Edits to a nanobody directed at ribonuclease VapC

A small alanine on one helix of the target lay where framework and loop residues of the starting nanobody converged. The target was ribonuclease VapC from Chloroflexota, possibly a single domain of the protein, and the binder was a VHH of 120 residues. Nothing was measured in the laboratory: all structures were computed, and every effect was judged from a prediction of the interface.

Target sequence: MTALVDTGFLYATLDKGDKNHQRATSVLAALTDDLLLPTIVLVELTYLLQARLGHAAMRLFIQRLENNPLQFQSITKFDVPRIYEFLDQYADMSLDFVDAAIVTLAERLGIQRILTVDKDFRIIRPRHCEYFEILP

Starting binder sequence: DVQLVESGGGLVQAGGSLGLSCAASGTISSDNPMGWYRQAPGKQREMVATSLDEDTAIYADSAKGRFTISRDNAKNTVYLQMNSLKPEDTAVYYCNYLSVEQGEPFRDYWGQGTQVTVSS

A model of the two together, with the target as the first chain:
Amino acid sequence: MTALVDTGFLYATLDKGDKNHQRATSVLAALTDDLLLPTIVLVELTYLLQARLGHAAMRLFIQRLENNPLQFQSITKFDVPRIYEFLDQYADMSLDFVDAAIVTLAERLGIQRILTVDKDFRIIRPRHCEYFEILP
Amino acid sequence: DVQLVESGGGLVQAGGSLGLSCAASGTISSDNPMGWYRQAPGKQREMVATSLDEDTAIYADSAKGRFTISRDNAKNTVYLQMNSLKPEDTAVYYCNYLSVEQGEPFRDYWGQGTQVTVSS
């Protein structure tokens, strides 16, 4: 199985003081899925790392990422029409661009499982499955 | 860097018991998860039991009531006691350490695995 990770989940694993740290760690400790990091997540994540833990922590994370086995996955211009459709369809909940990109990637890659602490993913209905499987 | 060495695998009759052990070398934290996964022929690897920390463990449904994980932090070693073994428990058992450190991306470390075979 393959799962996508979002910003909030990944941040929770990086900050032991985060309220979701133990829940995220428990998910990782039970999971066997291959994990994909949407590269657009790195922009949000590095912003949060710098803002909450400082520039040195952000640099450490990037330094350690080089040899980490997390696989990267990027959106392309081909994804843009579908990203727009999700943003338009879910405008009432103010769906974030990064979230729309994650959902679009999941749909294109046939991925049902998303690792996130954001409950809004439970509402979204993609074309490739009835609903996303959300962990935790 | 972390290295894991499993031991204790082998052949056992159905209904029997077997104990596995896994010693970690290198720098590890007793607050990080350490546990056991298995992979049977033609199946995906699955979690069996994980010691999340000194006081907390999680088990797969297939292991509950039959398997017990324990941890000796002084020796950086995790143990899996397997009782009431069934032929479907036949698999390669892998030790896992999940590194979760402040400011660093998480990382799994794996042992080479030890074969457990349960004959009927």
């Amino acid at each position: 199985m393959t799962a996508l990770v979002d910003t909030g989940f990944l941040y929770a694993t990086l900050d032991k003081g985060d309220k979701n740290h133990q829940r995220a760690t428990s998910v990782l400790a039970a999971l066997t899925d291959d994990l994909l990091l949407p590269t657009i997540v790195l922009v949000e994540l590095t912003y949060l790392l710098q803002a909450r833990l400082g520039h040195a922590a952000m640099r450490l994370f990037i330094q350690r990422l080089e040899n980490n086995p997390l696989q990267f996955q990027s959106i392309t211009k081909f994804d843009v029409p579908r990203i727009y459709e999700f943003l338009d369809q879910y405008a009432d909940m103010s769906l974030d661009f990064v979230d729309a990109a994650i959902v679009t990637l999941a749909e294109r890659l046939g991925i049902q499982r998303i690792l996130t602490v954001d409950k809004d993913f439970r509402i979204i209905r993609p074309r490739h499955c009835e609903y996303f499987e959300i962990l935790p | 860097d972390v290295q894991l060495v499993e031991s204790g695998g082998g052949l056992v009759q159905a209904g029997g018991s077997l104990g596995l052990s896994c010693a970690a070398s290198g720098t590890i934290s007793s607050d990080n998860p350490m546990g056991w996964y298995r992979q049977a022929p033609g199946k995906q690897r699955e979690m069996v039991a994980t010691s999340l920390d000194e006081d907390t463990a999680i088990y797969a449904d297939s292991a509950k009531g039959r398997f017990t994980i324990s941890r000796d932090n002084a020796k950086n070693t995790v143990y899996l006691q397997m009782n009431s073994l069934k032929p479907e428990d036949t698999a390669v058992y892998y030790c896992n350490y999940l590194s979760v450190e402040q400011g660093e991306p998480f990382r799994d470390y794996w042992g080479q695995g030890t074969q457990v075979t349960v004959s009927s």

Residues are numbered sequentially along each chain, not by an antibody scheme. The alanine was target Ala29. Binder Pro33 and Leu98 rested against it, while binder Tyr37 and Thr50 formed hydrogen bonds to its backbone. The binder's CDR3 loop ran on across a largely hydrophobic surface bordered by target Lys16 and Arg64. Each design carried one edit, made in the best design so far, termed the incumbent. At the outset this was the starting binder.

Binding after L98G was predicted to be far worse than that of the incumbent. Binder Leu98, in CDR3, had packed against target Leu28 and Ala29, whereas the glycine variant could not be placed on the target with confidence. Glycine has no side chain and makes the backbone more flexible, so the edit probably removed a hydrophobic support and may also have loosened the loop.

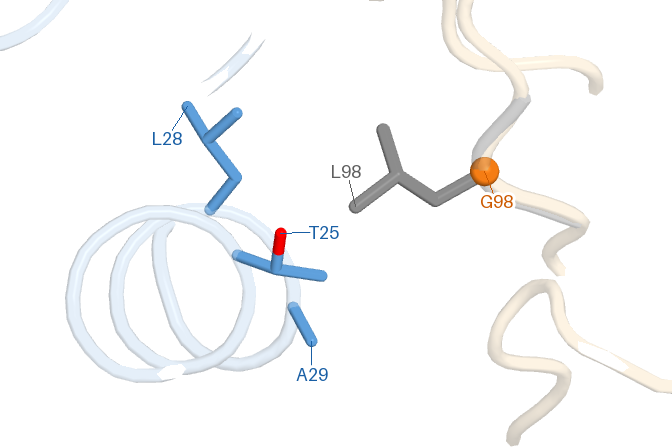
L98G laid onto the incumbent's pose near target Thr25, Leu28 and Ala29, with the old side chain in gray, the new one in orange and target residues in blue. Only one of the repeated predictions is pictured each time, with dashes for its possible hydrogen bonds; the text counts only contacts that most of the models share.

For the Q102Y variant, binding was expected to be much weaker than the incumbent's. The side chain of binder Gln102, also in CDR3, had formed a hydrogen bond to the backbone of target Lys16. With tyrosine, no reliable pose emerged. Tyrosine can form hydrogen bonds too, but its hydroxyl sits at the end of a rigid ring and presumably could not stand in for the flexible amide.

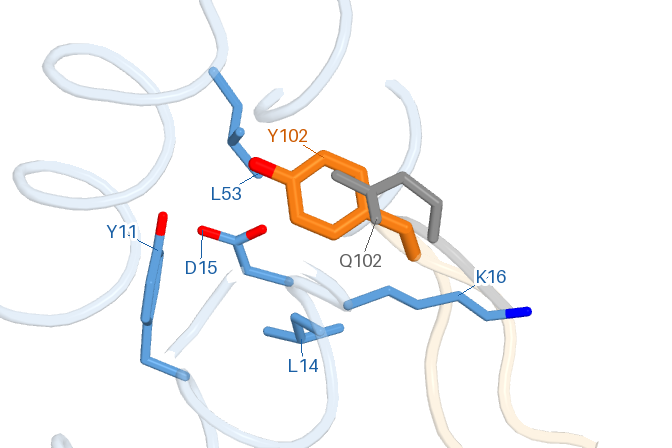
Q102Y superimposed on the incumbent's pose, with target Tyr11, Leu14, Asp15, Lys16 and Leu53.

L98P, when placed in the incumbent, appeared strongly unfavorable to predicted binding. The packing of binder Leu98 on target Leu28 and Ala29 gave way to an uncertain arrangement of the two proteins. Proline is nonpolar, but its ring folds back onto the backbone, restricting the chain and removing an amide hydrogen. Like glycine, it probably lacked the reach of leucine.

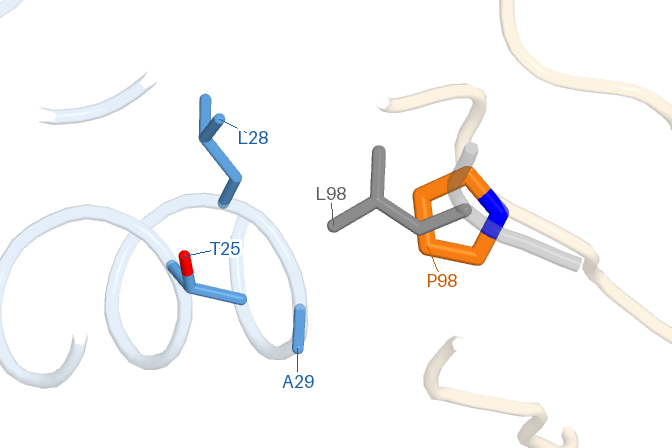
L98P overlaid on the incumbent's pose beside target Thr25, Leu28 and Ala29.

Modelled binding after F106S fell far below that of the incumbent. Binder Phe106, in CDR3, had lain among target Leu10, Thr13, Leu28, Leu35 and Leu70, with its backbone hydrogen-bonded to target Asn68. The serine variant had no dependable pose. A small polar side chain would leave this leucine-rich pocket unfilled, which suggested that the ring served as an anchor.

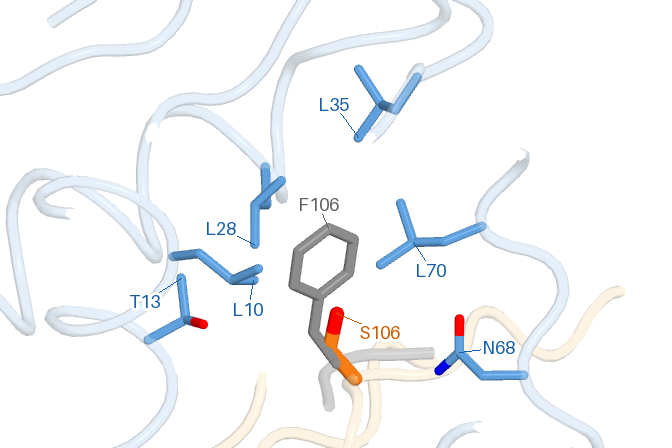
F106S laid onto the incumbent's pose among target Leu10, Thr13, Leu28, Leu35, Asn68 and Leu70.

The L98Y variant was expected to bind much more weakly than the incumbent. Where binder Leu98 had met target Leu28 and Ala29, tyrosine left the complex without a well-defined pose. Since a larger residue fared as poorly as the smaller ones, the position seemed to need a particular fit, which either the flat ring or its hydroxyl could have spoiled.

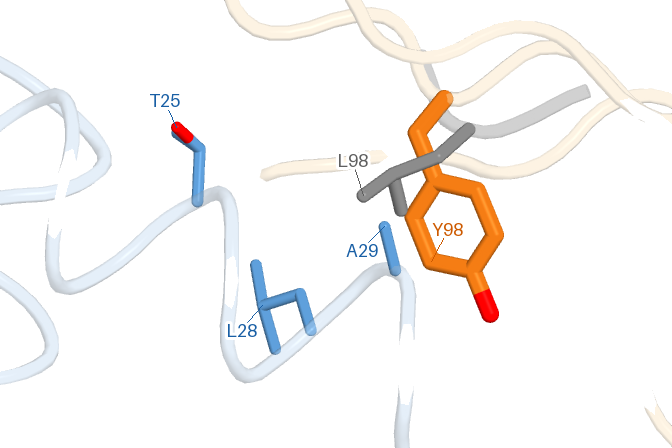
Close-up of L98Y with target Thr25, Leu28 and Ala29.

In the incumbent, Q102F seemed highly detrimental to computed binding. Phenylalanine could not supply the hydrogen bond from the binder Gln102 side chain to the backbone of target Lys16, and the variant was not confidently docked. Aromatic rings with and without a hydroxyl had now fared alike, consistent with a need for a slender polar side chain.

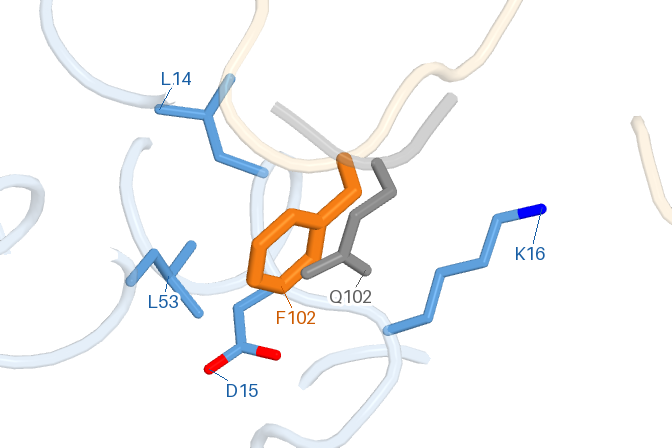
Q102F superimposed on the incumbent's pose near target Leu14, Asp15, Lys16 and Leu53.

Predicted binding after D31S was on par with that of the incumbent. Binder Asp31, in CDR1, had made no persistent contact with the target, and serine only grazed target Lys16. Elsewhere, the backbone of binder Pro105 gained a hydrogen bond to target Asn68. Exchanging small polar residues at the margin of the interface apparently mattered little, and the edit was not retained.

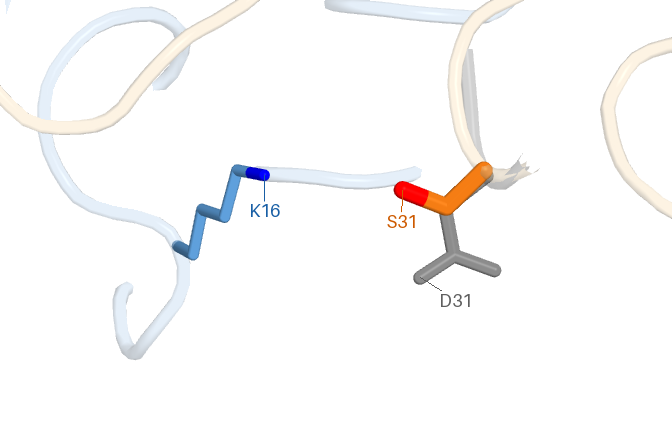
Close-up of D31S with target Lys16.

For the D108R variant, binding was expected to be far stronger than the incumbent's. Binder Asp108, in CDR3, had had no stable partner on the target. Arginine formed hydrogen bonds to the backbone of target Leu31 and Asp33, in the loop following the Ala29 helix. Its long side chain carries hydrogen-bond donors suited to exposed carbonyl oxygens, and the reversal of charge may also have helped near target Asp33 and Asp34. In the binder framework, Tyr37 gained packing on target Ala30 and Arg45 on target Thr32. Binder Pro105 added a backbone hydrogen bond to target Asn68, while binder Ile58 lost contact with Ala30. The D108R design became the incumbent.

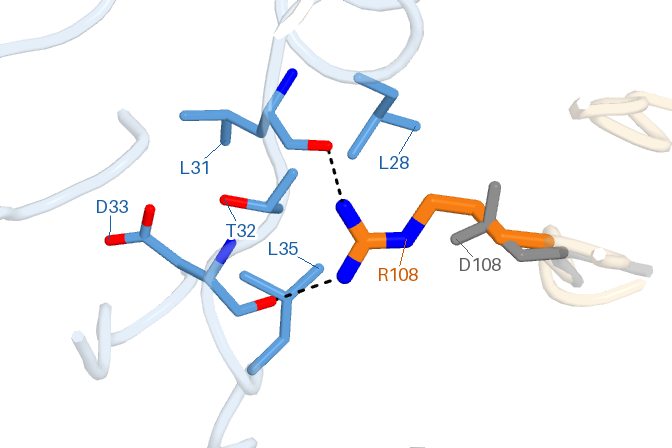
Close-up of D108R with target Leu28, Leu31, Thr32, Asp33 and Leu35.

G103R, introduced into this incumbent, appeared unfavorable to predicted binding. Binder Gly103, in CDR3, had shared a backbone-to-backbone hydrogen bond with target Leu14. Arginine kept that bond and added packing on target Ala57, and binder Arg108 gained a hydrogen bond to the backbone of target Leu28. However, the salt bridge from binder Glu101 to target Lys16 disappeared, as did the Tyr37 contact with target Ala30 and the Pro105 bond to target Asn68. A positive charge may have been poorly accommodated among the target's leucines and close to its Arg64.

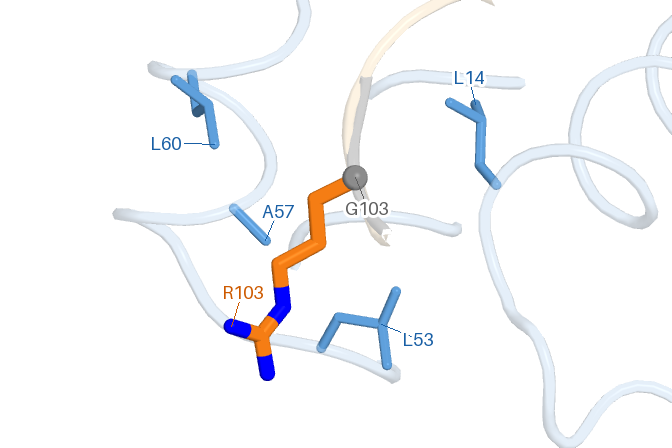
Close-up of G103R with target Leu14, Leu53, Ala57 and Leu60.

Computed binding after L98F was far poorer than that of the incumbent. The contacts of binder Leu98 with target Leu28 and Ala29 were again replaced by an unresolved pose, even with binder Arg108 present. Because phenylalanine lacks the hydroxyl of tyrosine, polarity alone was unlikely to explain the aromatic results. The size and branched shape of leucine offered the simplest account of all the variants at this position.

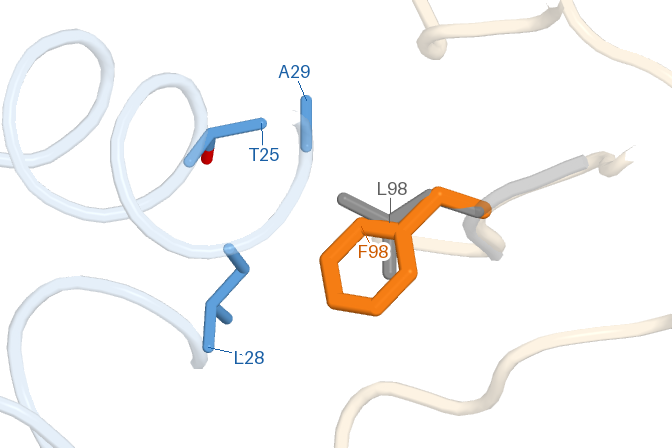
Close-up of L98F with target Thr25, Leu28 and Ala29.

The E104V variant was expected to bind about as well as the incumbent. Binder Glu104, in CDR3, had packed on target Leu60 and Arg64 and formed a salt bridge with the latter. Valine gave up the salt bridge but stayed against both residues. The ion pair therefore seemed dispensable, perhaps because water competes effectively for charges at a protein surface. The incumbent kept its glutamate.

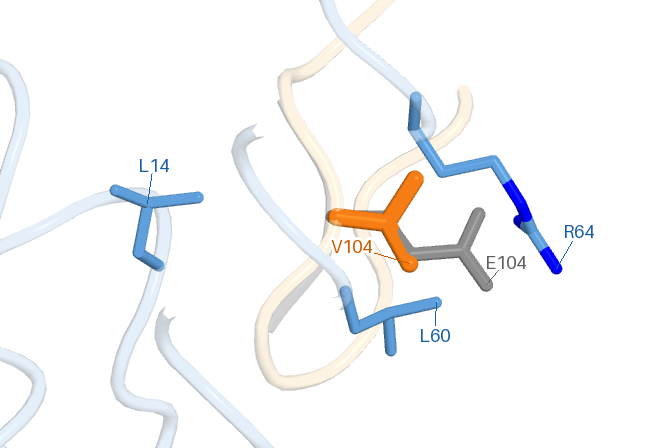
Close-up of E104V with target Leu14, Leu60 and Arg64.

Placed in the incumbent, P33F seemed to impair modelled binding. Binder Pro33, in CDR1, had rested on target Thr25 and Ala29, and phenylalanine touched the same residues, but the surrounding contacts shifted. Binder Asp31 replaced Glu101 as the salt-bridge partner of target Lys16, and binder Thr50 and Val100 gained packing on target Ala29 and Thr25, respectively. Binder Leu98 lost its contact with Ala29, and binder Tyr37 its contact with Ala30. The larger ring may have crowded the helix and disturbed the seating of Leu98.

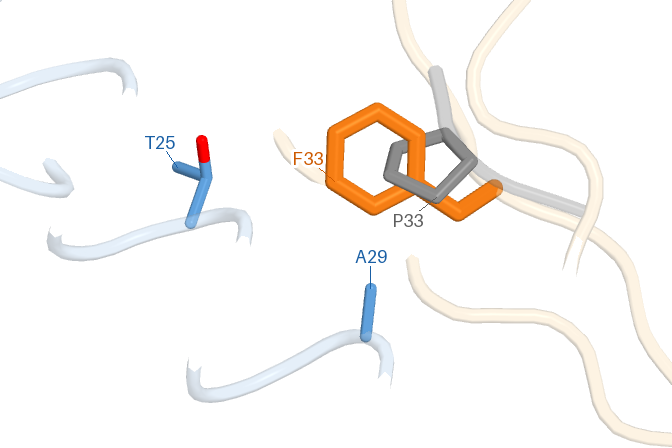
Close-up of P33F with target Thr25 and Ala29.

After L52I, predicted binding was comparable to that of the incumbent. In that design, binder Leu52 in CDR2 only brushed target Ser26 and Ala29, whereas isoleucine settled against Ser26. Binder Thr50 and Ile58 gained packing on target Ala29 and Ala30, and binder Arg108 bonded to the backbone of target Leu28. Meanwhile, binder Tyr37 and Arg45 lost their packing on target Ala30 and Thr32. The isomeric side chain appeared to redistribute contacts along the helix without net benefit, and it was not carried forward.

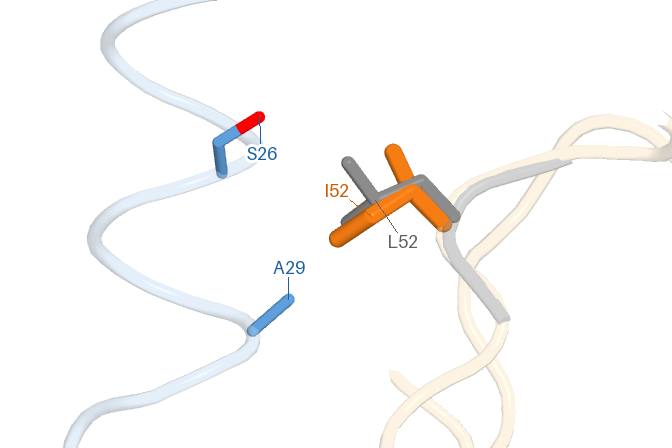
Close-up of L52I with target Ser26 and Ala29.

For the E104W variant, weaker binding than the incumbent's was expected. Tryptophan still lay against target Arg64, but it lost both the salt bridge and the packing on target Leu60 that binder Glu104 had provided. Binder Tyr37 also ceased to pack on target Ala30. Valine had given up the same salt bridge without evident cost, so a poor fit of the bulky indole was the more plausible cause.

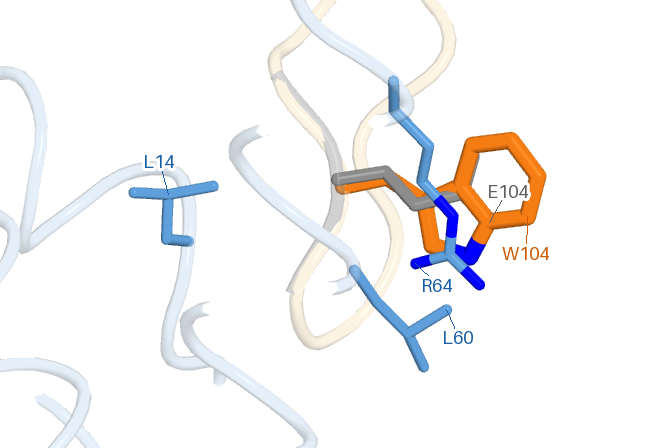
Close-up of E104W with target Leu14, Leu60 and Arg64.

G103L, when placed in the incumbent, appeared favorable to predicted binding. Leucine preserved the backbone hydrogen bond from binder Gly103 to target Leu14, packed on target Ala57 and Leu60, and accepted a hydrogen bond from target Arg64 through its backbone. The backbone of binder Gln102 also engaged Arg64, and binder Val100 gained packing on target Thr13. In exchange, binder Glu104 lost its Leu60 contact and its salt bridge, and binder Tyr37 its packing on target Ala30. Leucine probably covered a hydrophobic patch that glycine had left vacant, without the charge that arginine had brought. The edit was retained.

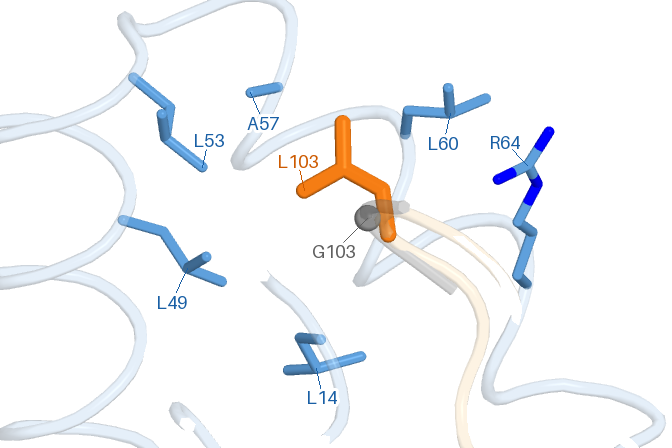
Close-up of G103L with target Leu14, Leu49, Leu53, Ala57, Leu60 and Arg64.

The best design overall was G103L/D108R. Its interface was modelled with confidence, and it was predicted to bind far better than the starting nanobody.

Final binder sequence: DVQLVESGGGLVQAGGSLGLSCAASGTISSDNPMGWYRQAPGKQREMVATSLDEDTAIYADSAKGRFTISRDNAKNTVYLQMNSLKPEDTAVYYCNYLSVEQLEPFRRYWGQGTQVTVSS

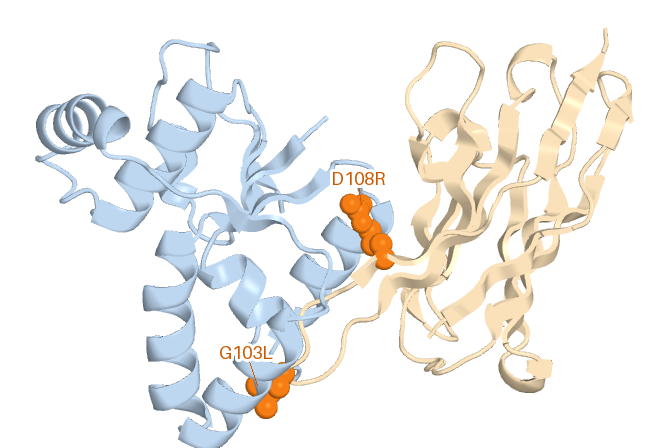
The complete G103L/D108R complex, with the target in pale blue, the binder in pale orange and the side chains that differ from the start as orange spheres.

Taken together, the predictions favored an interface carried by CDR3, with hydrophobic side chains matched to their sites. These were phenylalanine at binder position 106 in the pocket around target Leu10, Leu28 and Leu35, leucine at 98 against target Leu28 and Ala29, and leucine at 103 over target Ala57 and Leu60. They also favored polar side chains that reached the target backbone: glutamine at 102 for target Lys16, and arginine at 108 for target Leu31 and Asp33. Binder positions 31, 52 and 104 tolerated serine, isoleucine and valine, respectively, and the salt bridge to target Arg64 appeared optional. The predictions argued against aromatic rings at binder positions 33, 98 and 102, tryptophan at 104, arginine at 103, glycine or proline at 98, and a small polar residue in place of Phe106.